The starting design is a 125-residue nanobody that sits with its CDR2 along a strand of its target, a transcription elongation factor from Thermoprotei, while its CDR3 reaches the target's loops. Every structure and outcome here is a computed prediction, and none comes from an experiment.

Target: MGRRRKKRAIRKPHWRERRPPKVFQCPVCGAVSVVVKIEENEDGTRTAFISCSNPKCRMRSKIDNVPRLFTPVDVYSMFMDLYTEGKIKIWFEEAEEIEMERESGGVSEEEEE

Starting nanobody: EVQLVESGGGLVQAGGSLRLFCAASGFTVSDYNMAWLRQAPGKRREWVAYIMKNGVEAYADSVRDRFTISRDNAKNTVSLQMNSLKPEDTAIYFCAANNHENPLLKFLERAYDHWGQGTQVTVSS

Predicted starting complex, target first:
């Protein structure tokens, strides 16, 4: 899945929203590290990308055809419902071979295996 | 008394499809997390796909849009539909099971309690 260009953001209010970006709890690793990004496709449909930024997890998922009025909170709620019901696919981004425990100095150089 | 028996392997041309099956006996597949792992010649065994007890499917990034894991509780089987096959998918494919609560353990080979014998998949160019 390549990086499909991102298209215009949904933001454009006068003053940048005054609330911090929402970060949600990951159902896989338990850390508060999940971000939701909603992107509009070239055909006008919307796809939401769910990403866990915990380097020990890196869970990814997506939901196609997100309703026009859905916010990131609505998407996260939908994702969690689908996850609990076992009705969603996830995958894990390629970085697991870097290390499994990171106590002795962490990732210090470009690892290769 | 627990057994996992894989079937469905074979020779297929690149771009083709193949479906693997794993028949379980001695336990109910819906009570376990079920996985497919593979071992290519000269390489370590690697995780490919996982279906959790609750039904969540998880995939390695390299196969996420090409492979589909499925569970059939009535037949007590797990299957792996493999589409758009590439020569680098050539490997012995193993079915495996565990009952751990932490989904991140799927990467750890020693976390699997039961293993099948493996079935060969060969993808020619």
């Amino acid at each position: 899945m390549g990086r499909r260009r991102k298209k215009r953001a949904i933001r454009k209010p006068h003053w940048r929203e005054r609330r911090p970006p929402k970060v949600f709890q990951c159902p896989v690793c338990g850390a508060v590290s999940v971000v939701v990004k909603i992107e509009e496709n070239e055909d006008g449909t919307r796809t939401a990308f769910i990403s866990c930024s915990n380097p020990k997890c890196r869970m990814r998922s997506k939901i196609d055809n997100v309703p026009r009025l859905f916010t990131p909170v609505d998407v996260y709620s939908m994702f969690m419902d689908l996850y609990t019901e076992g009705k969603i696919k996830i995958w894990f981004e390629e970085a697991e071979e870097i290390e499994m425990e990171r106590e002795s100095g962490g990732v210090s150089e470009e690892e290769e295996e | 008394e627990v057994q996992l028996v894989e079937s469905g392997g074979g020779l297929v041309q690149a771009g083709g499809s193949l479906r693997l099956f794993c028949a379980a006996s001695g336990f109910t597949v819906s009570d376990y997390n079920m996985a497919w792992l593979r071992q290519a010649p000269g390489k370590r065994r690697e995780w490919v796909a996982y279906i959790m007890k609750n039904g969540v499917e998880a995939y390695a990034d390299s196969v996420r849009d090409r492979f589909t894991i499925s569970r059939d509780n009535a037949k007590n089987t797990v299957s792996l539909q493999m589409n758009s096959l590439k020569p680098e998918d050539t490997a012995i494919y193993f079915c495996a099971a565990n009952n751990h609560e932490n989904p991140l353990l799927k990467f750890l080979e020693r976390a699997y309690d039961h293993w099948g014998q493996g079935t060969q998949v060969t993808v020619s160019s």

Residues are numbered sequentially along each chain, not by an antibody scheme. Binder E57 and Y59 form backbone hydrogen bonds with the target strand at I90 and F92. Binder V56 nestles against target Y83, G86 and I90, and the framework's D61 and R64 rest on target W91. In CDR3, P103 and L104 meet target V28, while K106 and F107 lie against target F92.

What does V56I do in CDR2? It ranks far worse than the start. Valine fits against target Y83, G86 and I90, whereas the isoleucine variant cannot be placed on the target with confidence. The side chain grows by only one carbon, which suggests a site sensitive to shape.

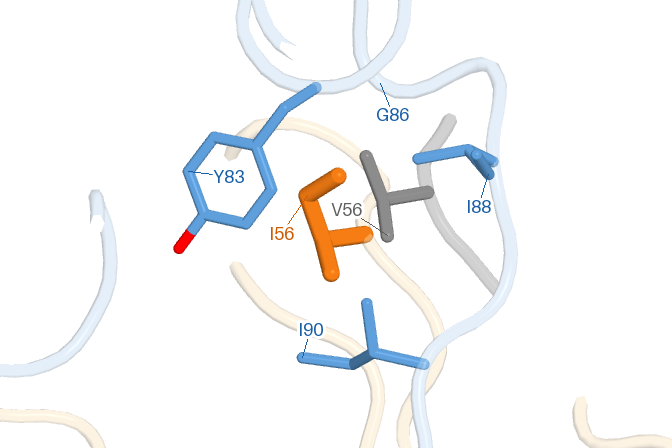
V56I near target Y83, G86, I88 and I90, with the old side chain gray, the new one orange and target residues blue. These views use one predicted model apiece and draw its polar contacts as dashes; only those that persist from model to model count as bonds in the text.

How does L108N in CDR3 fare? The modelled interaction gets stronger, and this design becomes the incumbent, the best so far on which later rounds build. Neither leucine nor asparagine here keeps a lasting contact with the target, so direct contacts do not explain the gain. The binder shifts position, perhaps because the polar residue changes how the loop settles.

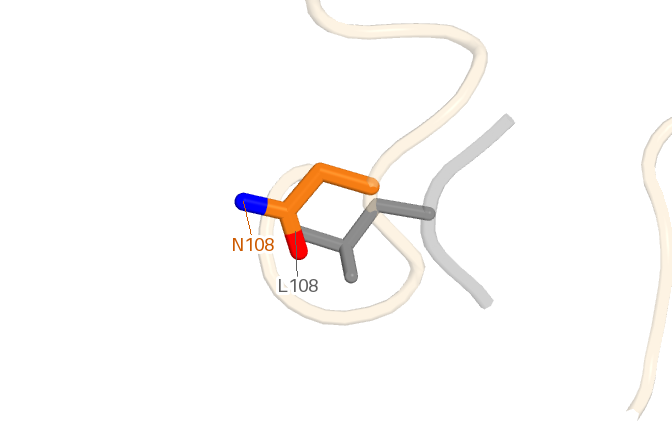
L108N, with no target residue near enough to draw.

What follows from M52L in CDR2? The design ranks better, and the substitution joins L108N in the incumbent. Methionine lies against target Y83, which leucine only grazes. As the pose moves, binder L104 reaches target F92 and binder F107 leaves it. The shorter side chain may let the surrounding interface seat more comfortably.

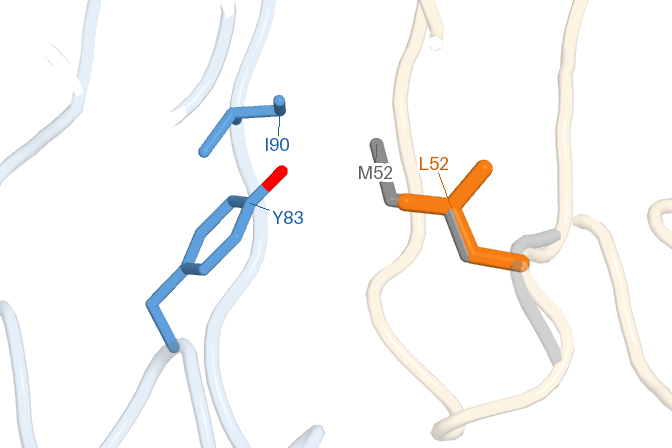
M52L beside target Y83 and I90.

Where does Y59I in CDR2 leave the design? It ranks far below the incumbent. Tyrosine leans on target K89 while its backbone bonds to target I90 and F92. Isoleucine keeps only the bond to I90, and the return of binder F107 to target F92 does not compensate. The aromatic ring probably steadies the strand pairing by lying along the lysine's hydrocarbon stem.

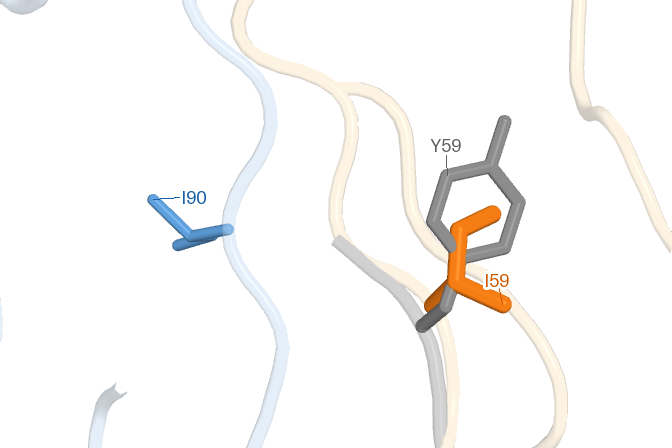
Y59I with target I90, the old binder overlaid on the new pose.

What happens with E57Y, on the same stretch of CDR2? The modelled interaction gets much weaker, so glutamate stays. Tyrosine preserves the backbone bond to target I90 and adds contact with target K89, but the binder moves and its V56 loses target G86. Making room for the ring appears to cost more than the new contact is worth.

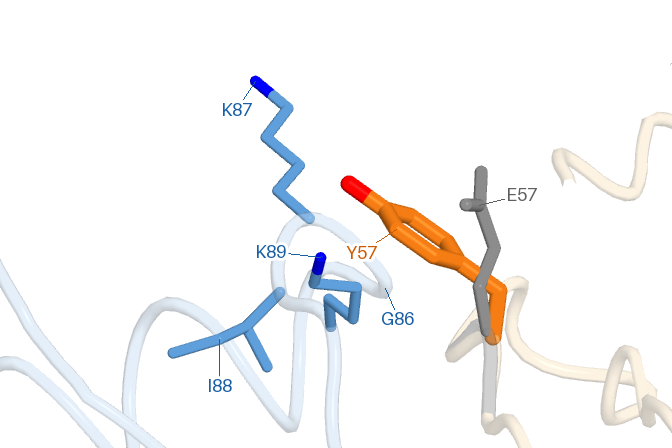
E57Y with target G86, K87, I88 and K89, the old binder overlaid on the new pose.

How does K106W in CDR3 compare with the incumbent? It ranks worse and is dropped. Both lysine and tryptophan touch target F92, but the pose changes, with binder F107 gaining that ring and binder L104 losing it. A large, rigid indole may be harder to accommodate here than a flexible chain.

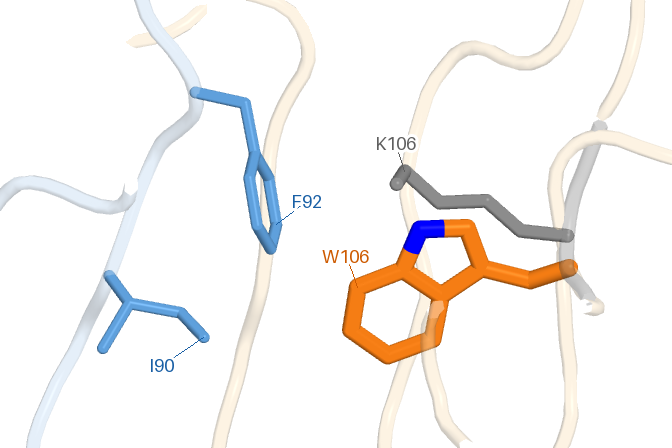
K106W near target I90 and F92, the old binder overlaid on the new pose.

What is the effect of E57Q? The ranking is essentially unchanged, and the incumbent keeps glutamate. Glutamine retains the backbone bond to target I90 and adds one to target I88, without evident benefit. Since it resembles glutamate in shape but is neutral, this round and E57Y together suggest that shape matters more here than charge.

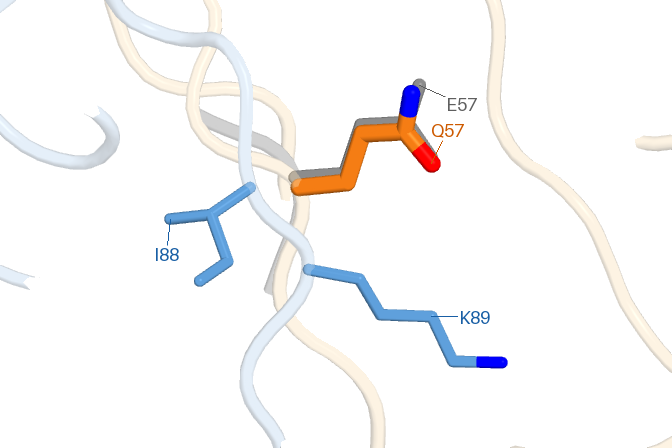
E57Q alongside target I88 and K89.

What comes of L104F in CDR3? The modelled interaction stays about as strong, and leucine is retained. Leucine touches target V28, C29, C57 and F92. Phenylalanine keeps V28 and F92 but trades the cysteines for target I90, while binder F107 regains target F92. One set of hydrophobic contacts seems to stand in for another.

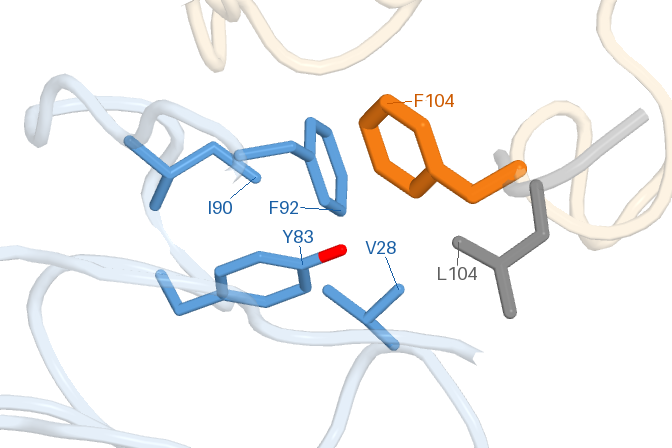
L104F among target V28, Y83, I90 and F92, the old binder overlaid on the new pose.

How does the design respond to K106M? It ranks better, giving an incumbent with M52L+K106M+L108N. Methionine lies against target F92 as lysine does, and binder F107 replaces binder L104 on that ring. The same exchange accompanies K106W, so it cannot by itself explain the gain. More plausibly, methionine offers the phenyl ring a slim, flexible chain without lysine's charge or tryptophan's bulk.

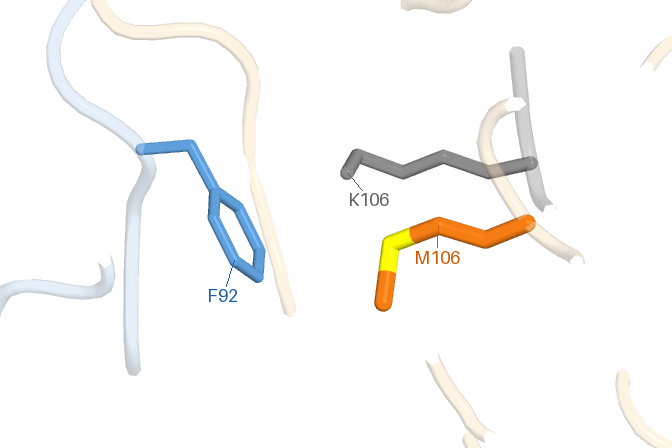
K106M next to target F92, the old binder overlaid on the new pose.

What about L105A, next door in CDR3? It ranks about level with the incumbent and is not adopted. Neither residue makes a persistent contact with the target, which fits the small consequence of trimming this side chain.

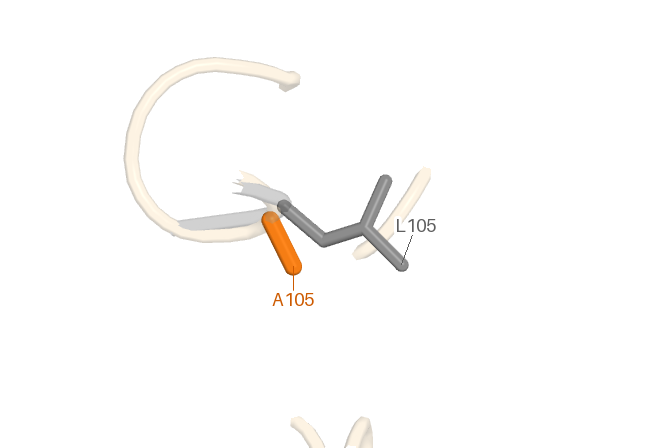
L105A, with no target residue within drawing range.

What does F107P do to the modelled interaction? It weakens it, so phenylalanine stays. Proline gives up the contact with target F92 and finds no stable replacement. In the shifted pose, binder M106 also leaves that ring, binder P103 leaves target V28, and binder L104 leaves target C29. New contacts from binder E57, L104 and L105 to target K89, F92 and V28, respectively, do not make up the difference. The missing aromatic ring and proline's constraint on the loop could both contribute.

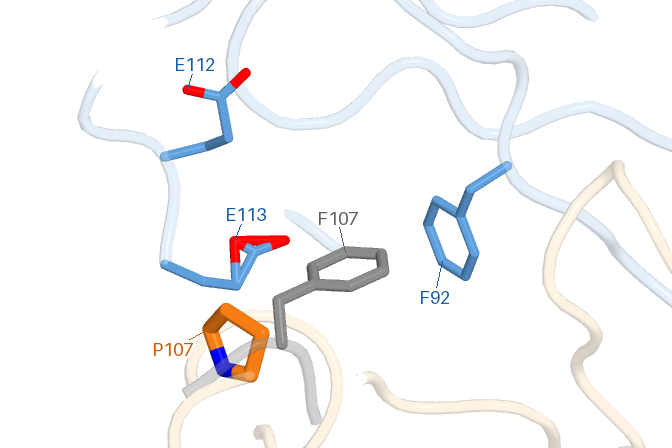
F107P with target F92, E112 and E113.

How does P103V in CDR3 turn out? The ranking hardly moves, and the incumbent stands. Valine meets target V28 just as proline does, and binder E57 picks up contact with target K89. A small nonpolar side chain seems sufficient here, with or without proline's rigidity.

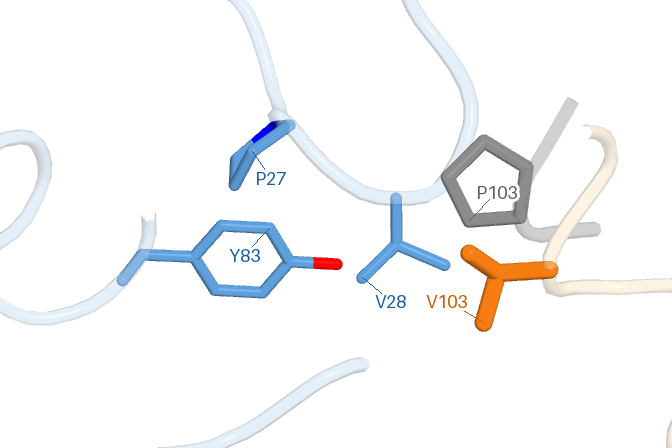
P103V near target P27, V28 and Y83.

What is the result of L104A? The design ranks worse, and leucine remains. In the incumbent, leucine spans target V28, C29 and C57, but alanine only brushes V28. The binder shifts, bringing its E57 against target K89. Given that phenylalanine is tolerated, this position probably needs enough hydrophobic bulk to reach the target.

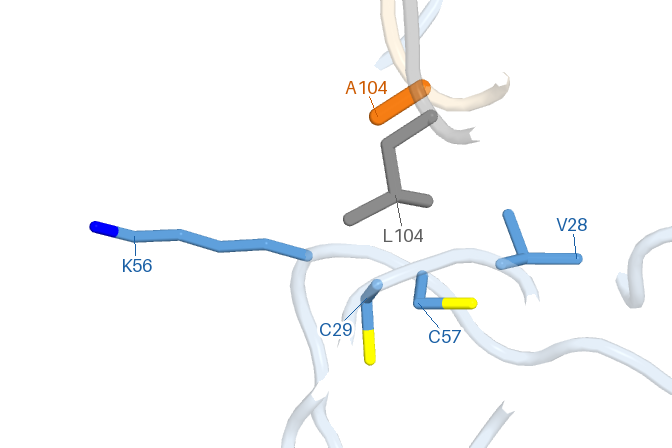
L104A facing target V28, C29, K56 and C57.

Back in CDR2, how does V56S fare? The modelled interaction becomes far weaker, and the substitution is discarded. Where valine fits against target Y83, G86 and I90, serine yields no reliable placement of the binder. There are no new contacts to interpret, but a small polar group is likely a poor replacement for valine's nonpolar surface.

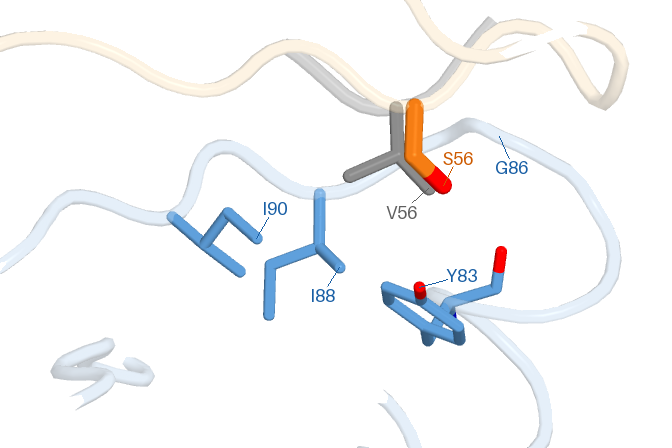
V56S with target Y83, G86, I88 and I90.

What does V56H give at the same site? It ranks far worse, leaving the incumbent in place. Histidine touches target Y83 and hydrogen bonds to it, including to its backbone, but loses target G86 and I90. The binder moves, and although its Y50 and A58 reach target F92, binder N54 loses its bond to the backbone of target Y83 and binder E57 loses its backbone bonds to target I88 and I90. The larger polar ring seems to gain local bonds at the expense of the strand pairing.

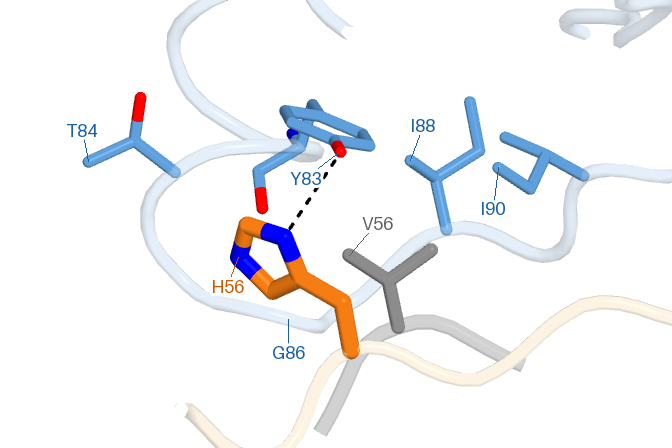
V56H among target Y83, T84, G86, I88 and I90.

How does V56I behave now that M52L+K106M+L108N is present? Again it ranks far worse, and valine is kept. This time isoleucine holds valine's contacts with target Y83, G86 and I90. Binder A58 gains target F92, while binder E57 loses its backbone bond to target I88. These modest changes do not fully explain so large a drop, though the extra carbon may nudge the paired strands apart.

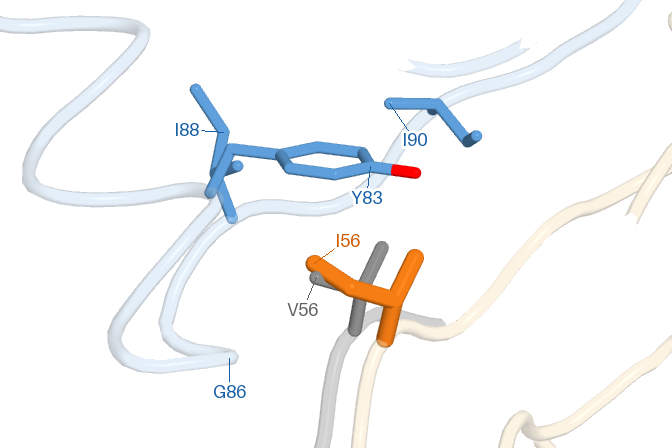
V56I beside target Y83, G86, I88 and I90.

The best design overall carries M52L+K106M+L108N. It ranks far better than the start, and its interface is predicted with confidence.

Final nanobody: EVQLVESGGGLVQAGGSLRLFCAASGFTVSDYNMAWLRQAPGKRREWVAYILKNGVEAYADSVRDRFTISRDNAKNTVSLQMNSLKPEDTAIYFCAANNHENPLLMFNERAYDHWGQGTQVTVSS

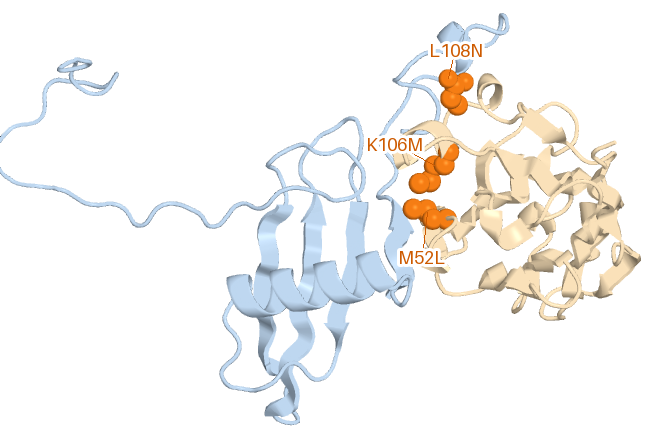
The whole final complex, with the target pale blue, the binder pale orange and side chains that differ from the start as orange spheres.

The predictions favor a binder whose CDR2 backbone pairs with target I88, I90 and F92, with binder N54 bonding to the backbone of target Y83. Along that stretch of the binder, they favor valine at 56 against target Y83, G86 and I90, glutamate or glutamine at 57, and tyrosine at 59 against target K89. Leucine is preferred to methionine at binder position 52. The framework adds W47 on target F92 and D61 and R64 on target W91, though no round tests these residues.

In CDR3, the predictions favor hydrophobic cover: proline or valine at 103 and leucine or phenylalanine at 104 over target V28, with methionine at 106 and phenylalanine at 107 on target F92. Away from direct contact, binder position 105 accepts alanine, and 108 does better with asparagine than leucine. The binder substitutions to avoid most are isoleucine, serine or histidine at 56, tyrosine at 57 and isoleucine at 59, followed by alanine at 104, tryptophan at 106 and proline at 107.